# Designing a nanobody against a Eubacteriales RNA-binding protein

The target is an RNA-binding protein from Eubacteriales.

Target sequence: MAKIIDLKILPEYFSPVEKGVKKFEIRYNDRDYAVGDMLILREYDGECYTGRRVAVKITYIFNGGTYGVSDGYVILSIEKIKRRDRNVKKNN

Starting nanobody, numbered sequentially along the chain: QVQLVESGGGLVQAGGSLRLACIASGRTSSIIFMAWFRQAPGKEREFVAAIVRRRGNTYYGESVKGRFTISRDNAKNTVYLQMNRLKPEDTAVYFCAADTDSSGNPSRAKYYSFWGQGTQVTVSS

Folding the sequences together gives this model.
């Protein structure tokens, strides 16, 4: 079952994802990300959440430890999801 | 809600060692990353080290790599920073920080929601 994972994202990275231009996220794998998981990227300006968010689906995962990407990090391929698809149930 | 209290700062001669501690209280089970940052007068805040609470992985800033070691004692909700071969350039206020909302980025200060008040480290030549 796909998980729903909330993540902070700074405004400079939020905008390109929301526009559909930035199609990846680089994160430390503290959540055991899997293909098909949904990320709710919540814009955070360094002091508070702005109220903006974007839902994306993980479509591919590159695991770090090679190609200059630090061990423990992942590069997540993401695509924006249609509003209908965002109704995937959150974990307990 | 997490509270962080630093201790162990002080005055030390160049080449010496110092060990900082940061005790977390409150909702400590929600902590994902614990980190140390430092700020010298007139300088921007600098990432020093971070540790992943659950897995224990560590990350270091380039200026301290090989000299500083971050470690944790989860039973005591405490993170330590062992600082060896100290230089005058290490003089700063050292802040403990905690990230509870999953940033996935342990080196970016803007993502840390909880901060201690800081402890002064002064390294004399």
């Amino acid at each position: 079952m796909a998980k729903i994972i909330d993540l902070k994202i700074l405004p400079e990275y939020f905008s390109p994802v929301e526009k559909g231009v930035k199609k990846f996220e680089i994160r430390y794998n503290d959540r055991d990300y899997a293909v098909g998981d949904m990320l709710i990227l919540r814009e955070y300006d360094g002091e508070c959440y702005t109220g903006r968010r974007v839902a994306v689906k993980i479509t591919y995962i590159f695991n770090g430890g090679t190609y200059g990407v630090s061990d423990g990090y992942v590069i997540l391929s993401i695509e924006k999801i249609k509003r209908r698809d965002r109704n995937v149930k959150k974990n307990n | 809600q997490v509270q962080l209290v630093e201790s162990g700062g002080g005055l030390v001669q160049a080449g010496g060692s110092l060990r900082l501690a940061c005790i977390a209280s409150g909702r400590t089970s929600s902590i994902i990353f614990m980190a140390w940052f430092r700020q010298a007068p007139g300088k921007e805040r600098e990432f020093v080290a971070a540790i992943v609470r659950r897995r224990g992985n560590t990350y270091y800033g380039e200026s301290v790599k090989g000299r500083f070691t971050i470690s944790r004692d989860n039973a005591k909700n405490t993170v330590y920073l062992q600082m060896n071969r100290l230089k005058p350039e290490d003089t700063a206020v050292y802040f403990c920080a905690a990230d509870t909302d999953s940033s996935g980025n342990p080196s970016r200060a803007k993502y840390y929601s909880f901060w201690g008040q800081g402890t002064q480290v002064t390294v004399s030549s």

Every structure and binding outcome here is computed, and none is measured.

## CDR3 and the target's K8

In the binder's CDR3, D101 lies against target K8 and hydrogen-bonds to target Y49, while Y111 makes a backbone hydrogen bond to K8 and rests on target L10. What do D101->L and Y111->D do?

Prediction: The variant ranks worse than the starting design, and its position on the target becomes uncertain. Leucine cannot supply aspartate's hydrogen bond, and aspartate is a poor cover for L10, so either change could be responsible.

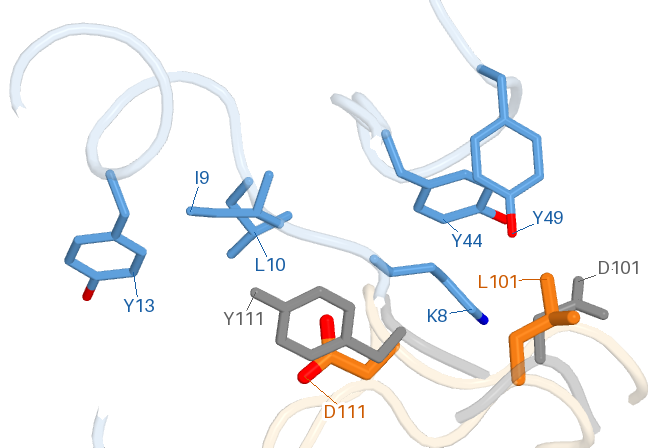
D101->L and Y111->D laid onto the earlier pose near target K8, L10 and Y49, with old side chains gray, new ones orange and target residues blue. These views use one predicted model apiece and draw its polar contacts as dashes; only those that persist from model to model count as bonds in the text.

Binder K110 sits against target L10 and G46, beside Y111. How does K110->R with Y111->Q compare?

Prediction: The ranking is about the same. R110 keeps the lysine's contacts, adding a salt bridge with target E12 and a hydrogen bond to the backbone of target D45. Binder R108 gains a hydrogen bond to target Y13. Q111 keeps the bond to K8 but leaves L10, so gains and losses may cancel.

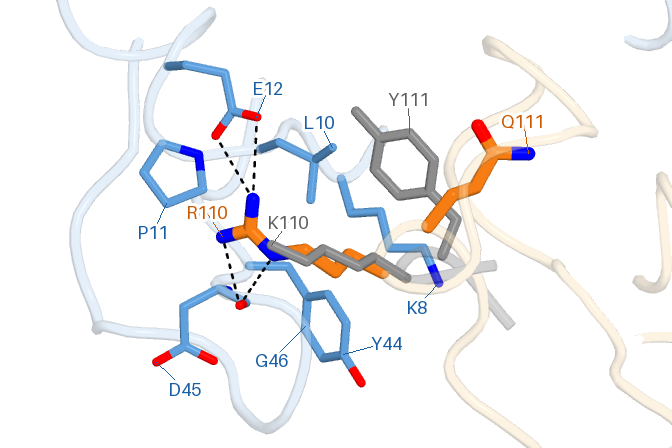
K110->R and Y111->Q near target K8, L10, E12 and D45.

## CDR2 and CDR3 along the target's strands

Binder Y59, in CDR2, leans on target Y73, and G104, in CDR3, only grazes target I26, R27, Y28 and Y73. What comes of Y59->D and G104->M?

Prediction: The design ranks level with the start, which remains the current lead. D59 has no lasting contact, while M104 settles against R27. One packing contact may simply replace another.

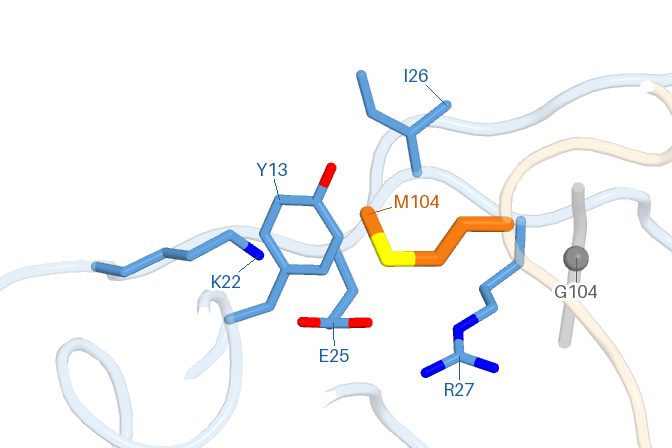
G104->M near target I26 and R27, with the old binder laid onto the new pose.

Next to D101 and its contacts with target K8 and Y49, binder S102 brushes target L7, D30 and R31. What if the acid moves along by one, through D101->N and S102->D?

Prediction: This pair is predicted to bind worse, with no dependable placement on the target. The loop's net charge is unchanged, which suggests that the exact site of the acid matters.

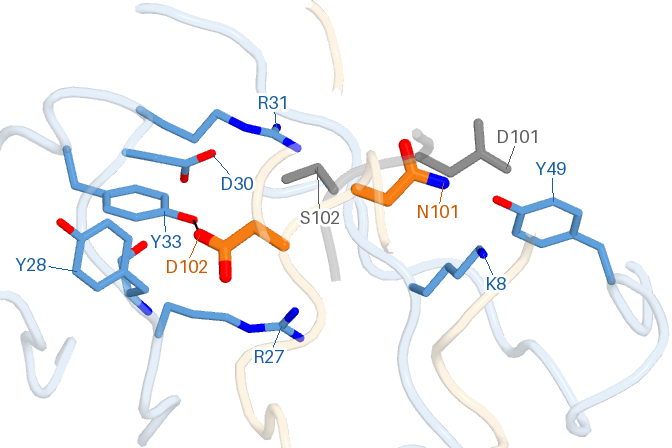
D101->N and S102->D near target K8, D30, R31 and Y49.

Binder D101 and Y111 both touch target K8, and they reach target Y49 and L10 respectively. How do D101->Y and Y111->S fare?

Prediction: They rank worse, and the binding arrangement is unresolved. A bulky ring may fit badly at the aspartate's site, and serine offers L10 little surface.

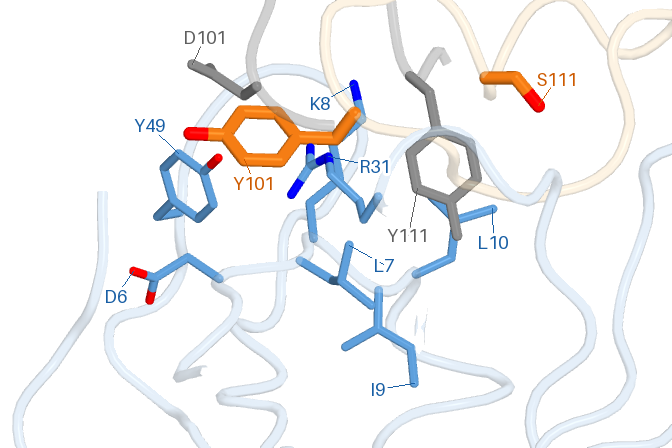
D101->Y and Y111->S near target K8, L10 and Y49.

Binder V52, in CDR2, rests on target Y28, and D99, in CDR3, forms a salt bridge with target K8. What follows from V52->M and D99->Y?

Prediction: The ranking is worse, and no clear docking emerges. Tyrosine cannot pair its way into a salt bridge with K8, and the longer methionine may crowd Y28.

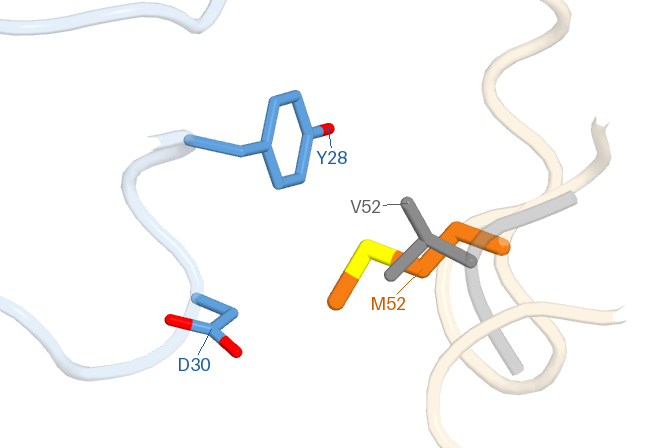
V52->M near target Y28 and D30.

## The loops facing the target's Y28 and L10

In the binder's CDR1, F33 also lies against target Y28. What happens when F33->Y accompanies D101->G, at the aspartate that touches target K8 and Y49?

Prediction: Binding is predicted to be worse, and the complex cannot be modelled with confidence. Tyrosine adds only a hydroxyl, whereas glycine removes a whole side chain. That makes position 101 the likelier cause, though the pair cannot prove it.

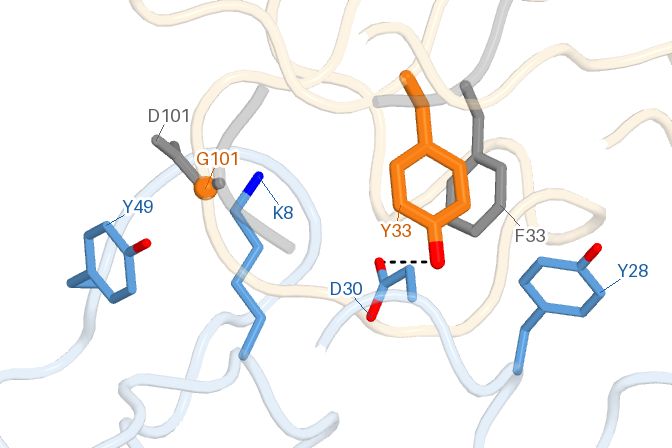
F33->Y and D101->G near target K8, Y28 and Y49.

Binder Y59 touches target Y73, and R108, in CDR3, makes a salt bridge with target E12. Where do Y59->M and R108->Y leave the design?

Prediction: Its rank hardly moves. M59 only skims Y73, while Y108 gives up the salt bridge and lies against target L10. Nonpolar contact may make up for the lost charge pair.

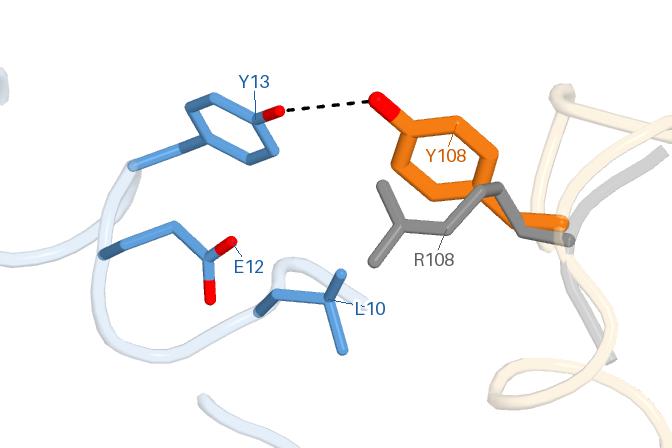
R108->Y near target L10, E12 and Y13.

Binder F33 meets the ring of target Y28, and S102 lightly touches target L7, D30 and R31. What about F33->K with S102->V?

Prediction: The variant ranks worse than the start, still the current lead, and lacks a reliable pose. A flexible, charged lysine is probably a poor substitute for a ring against Y28, although valine may contribute too.

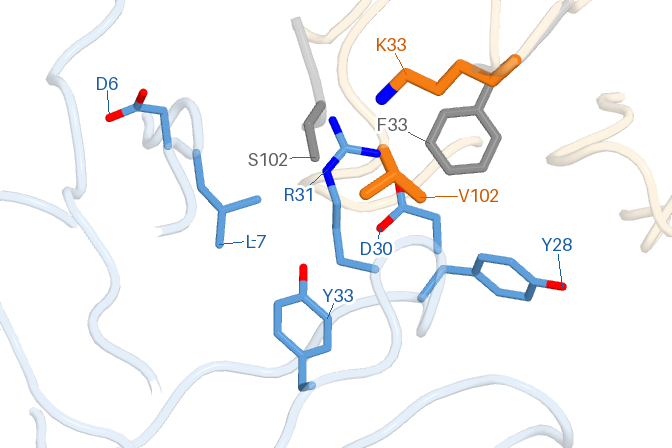
F33->K and S102->V laid onto the earlier pose near target Y28, D30 and R31.

In CDR3, binder S103 makes only glancing contact with target K8 and R27, while K110 rests on target L10 and G46. What is the effect of S103->G with K110->R?

Prediction: The design ranks better and becomes the current lead, carrying both changes forward. G103 forms a backbone-to-backbone hydrogen bond with target Y28, and binder D101 gains one with K8. R110 again reaches target E12 and the D45 backbone, and R108 again bonds to target Y13.

Glycine may let the loop lie closer to the target's strand, while arginine's broad charged tip can serve several partners. The earlier round with R110 also changed position 111, so neither change is isolated.

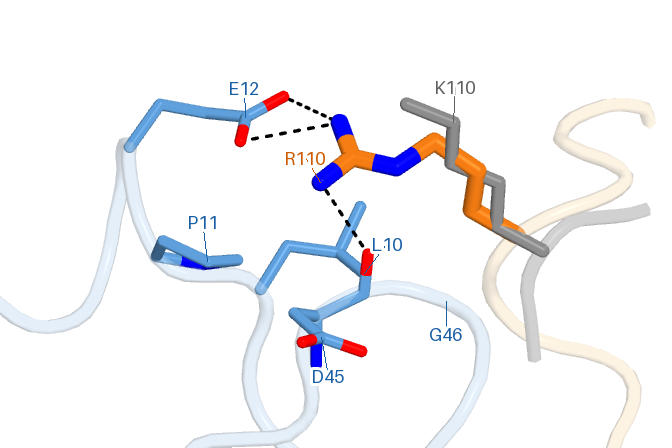
K110->R near target L10, E12, D45 and G46.

## Around the target's K8, D30 and R31

Binder I32, in CDR1, sits against target D30, and Y111 still touches target K8 and L10. How does the current lead respond to I32->F and Y111->K?

Prediction: It ranks far worse, and its placement becomes doubtful. Phenylalanine may be too large beside D30, and lysine brings positive charge close to K8.

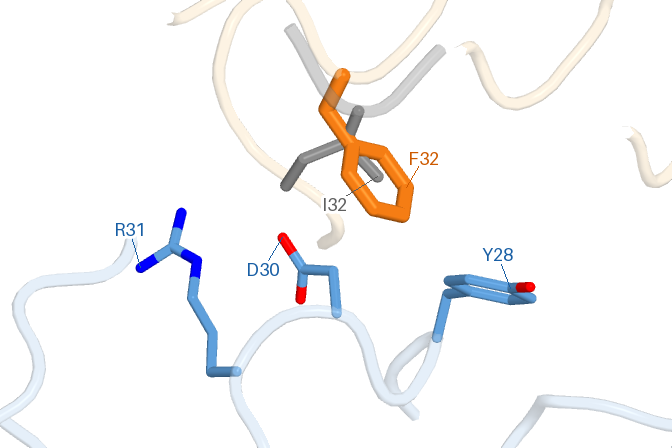
I32->F near target Y28, D30 and R31.

Binder R55, in CDR2, just brushes target Y28. D101 now has its backbone bond with target K8 as well as its hydrogen bond to target Y49. What do R55->L and D101->N bring?

Prediction: The pair is predicted to bind far worse. L55 still brushes Y28, and N101 keeps the backbone bond while trading Y49 for a hydrogen bond to target R31. Such modest shifts do not explain so large a drop. Losing the negative charge between K8 and R31 may matter, as may losing the arginine.

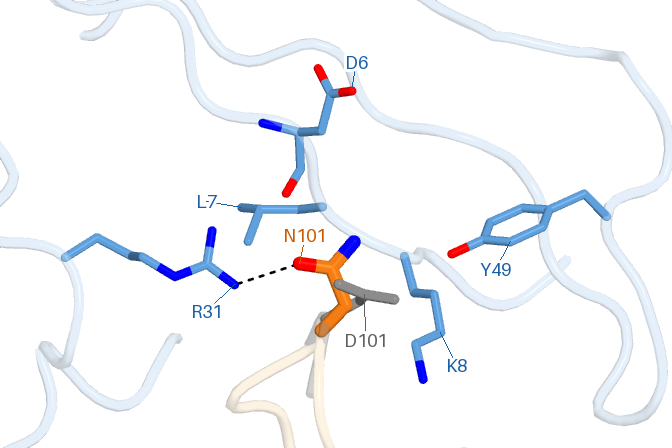
D101->N near target K8, R31 and Y49.

Binder S102 now makes a backbone hydrogen bond to target R27, and Y111 holds its contacts with target K8 and L10. What results from S102->Y and Y111->E?

Prediction: This design ranks better, and both changes pass into the current lead. Y102 keeps the bond to R27, nestles against target K8, I9, L10 and R27, and hydrogen-bonds to the L10 backbone. E111 has no persistent contact. Binder D101 exchanges target Y49 for a salt bridge with target R31, and R110 leaves target G46.

Tyrosine offers both a broad ring and a hydroxyl, and it plausibly takes over the covering of L10 from position 111. Its contribution cannot be separated from the glutamate's.

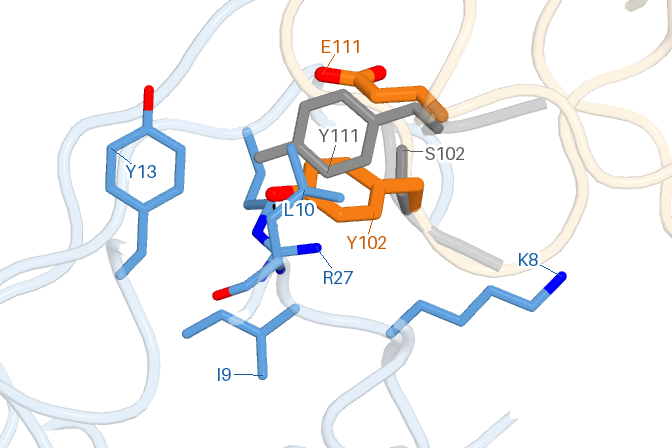
S102->Y and Y111->E near target K8, I9, L10 and R27.

## The middle of CDR3 and its flanks

Binder G103 pairs its backbone with that of target Y28, a residue that binder R55 only grazes. How do R55->M and G103->H rank?

Prediction: They rank far worse, with no trustworthy pose. There may be little room for histidine where the backbones meet, although R55 has now been lost in both rounds that changed it and may matter too.

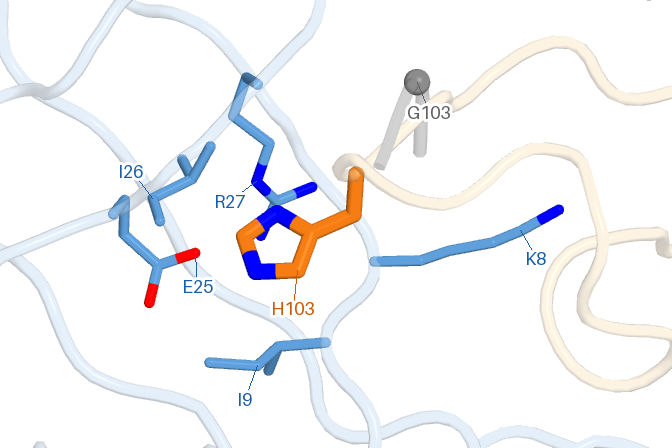
G103->H laid onto the earlier pose near target I9, I26 and R27.

G103 has that backbone bond to target Y28, and binder S113, late in CDR3, hydrogen-bonds to target K8. What do G103->R and S113->E produce?

Prediction: Far worse binding is predicted, and the arrangement is again uncertain. Glutamate might in principle pair with K8, but any benefit is hidden. Both large replacements for G103 accompany steep drops, consistent with a tight space.

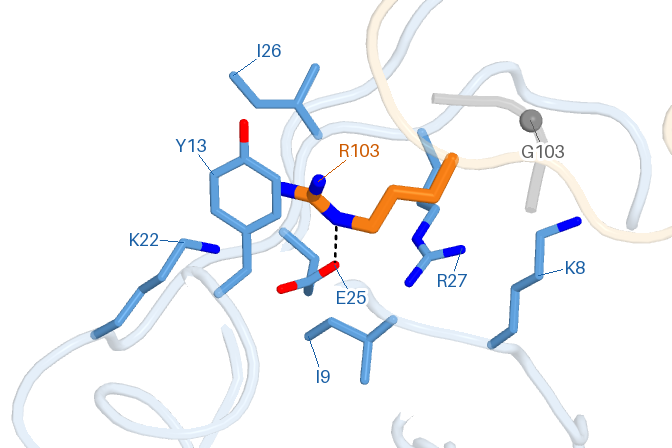
G103->R near target K8, I26 and R27.

Binder D101 engages target K8 and forms a salt bridge with target R31. R110 touches target L10, pairs with E12 and bonds to the D45 backbone. What happens with D101->L and R110->Y?

Prediction: The result ranks far worse, and the binder cannot be placed with any certainty. Each change removes a charge that faces an opposite one on the target, a likely cost at both sites.

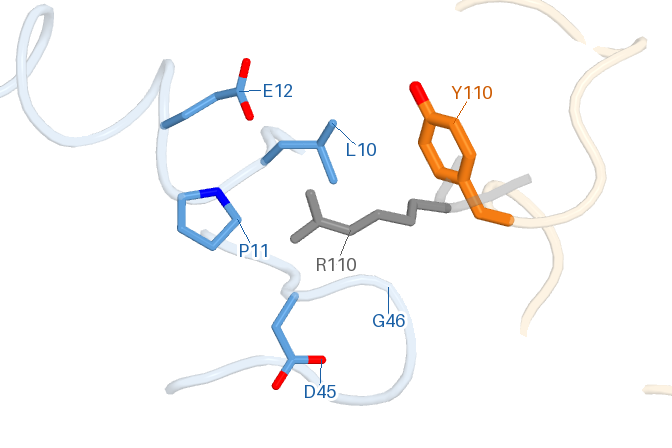
R110->Y near target L10, E12 and D45.

## CDR2 and the edges of the interface

Binder Y59 now only skims target Y28 and Y73, while S113 keeps its hydrogen bond to target K8. How do Y59->L and S113->V compare with the current lead?

Prediction: They rank far worse. L59 makes no stable contact, and V113 lies against target Y44 without the bond to K8. Earlier replacements of Y59 came with little change, so the missing serine hydroxyl is the stronger suspect, though those rounds used a different lead.

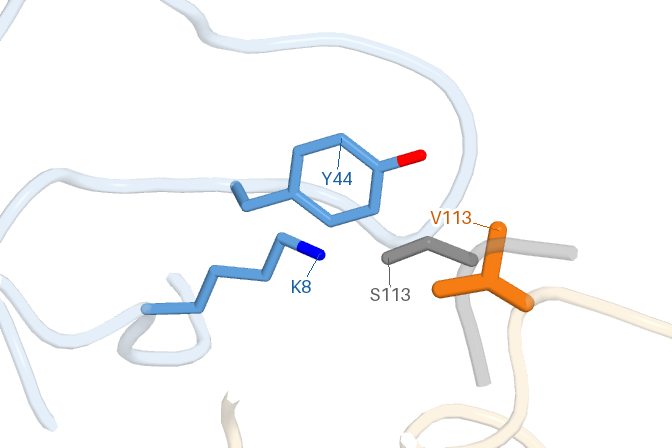
S113->V near target K8 and Y44.

Binder M34, in CDR1, has no regular contact with the target, and V52 rests on target Y28. What comes of M34->T and V52->T?

Prediction: The design ranks better and takes over as the current lead. T52 stays against Y28 and adds a hydrogen bond to it, while binder R54 gains a salt bridge with target D32. Threonine is close to valine in shape, so it probably adds a polar partner without crowding the ring. T34 remains out of contact, but could act indirectly.

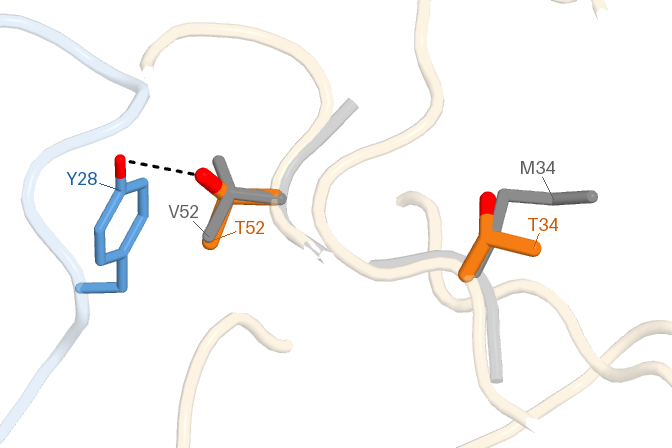
M34->T and V52->T, with target Y28 shown.

## What the target wants

The best design overall carries M34->T, V52->T, S102->Y, S103->G, K110->R and Y111->E. It ranks far better than the start, and its interface is modelled with confidence.

Final sequence: QVQLVESGGGLVQAGGSLRLACIASGRTSSIIFTAWFRQAPGKEREFVAAITRRRGNTYYGESVKGRFTISRDNAKNTVYLQMNRLKPEDTAVYFCAADTDYGGNPSRAREYSFWGQGTQVTVSS

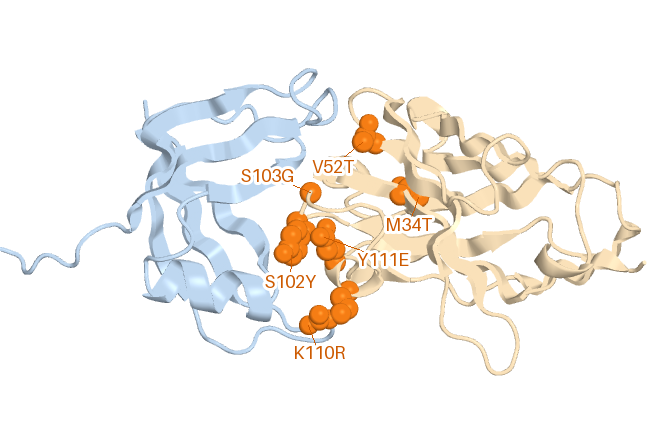
The final complex, with the target pale blue, the binder pale orange and side chains that differ from the start as orange spheres.

The predictions favor a CDR3 that hydrogen-bonds to the target's backbone at K8 and Y28. They favor aspartate at binder position 101, between target K8 and R31; tyrosine at 102, against target K8, I9, L10 and R27; and glycine at 103. Arginine at binder 110 suits target E12 and the D45 backbone, and serine at 113 supplies a hydroxyl for K8.

Around target Y28, the favored binder has phenylalanine at 33 and a compact threonine at 52. Binder R54 and R55 meet target D32 and D71 in the final model, and I32 lies against target D30. Binder positions 59 and 108 appear more tolerant, and 111 need not touch the target when Y102 is present.

Since all changes came in pairs, the cautions are inferences. The predictions argue against removing the charge at binder 101, adding bulk at 103, replacing R55 with a nonpolar residue, or giving up S113's hydrogen bond to target K8.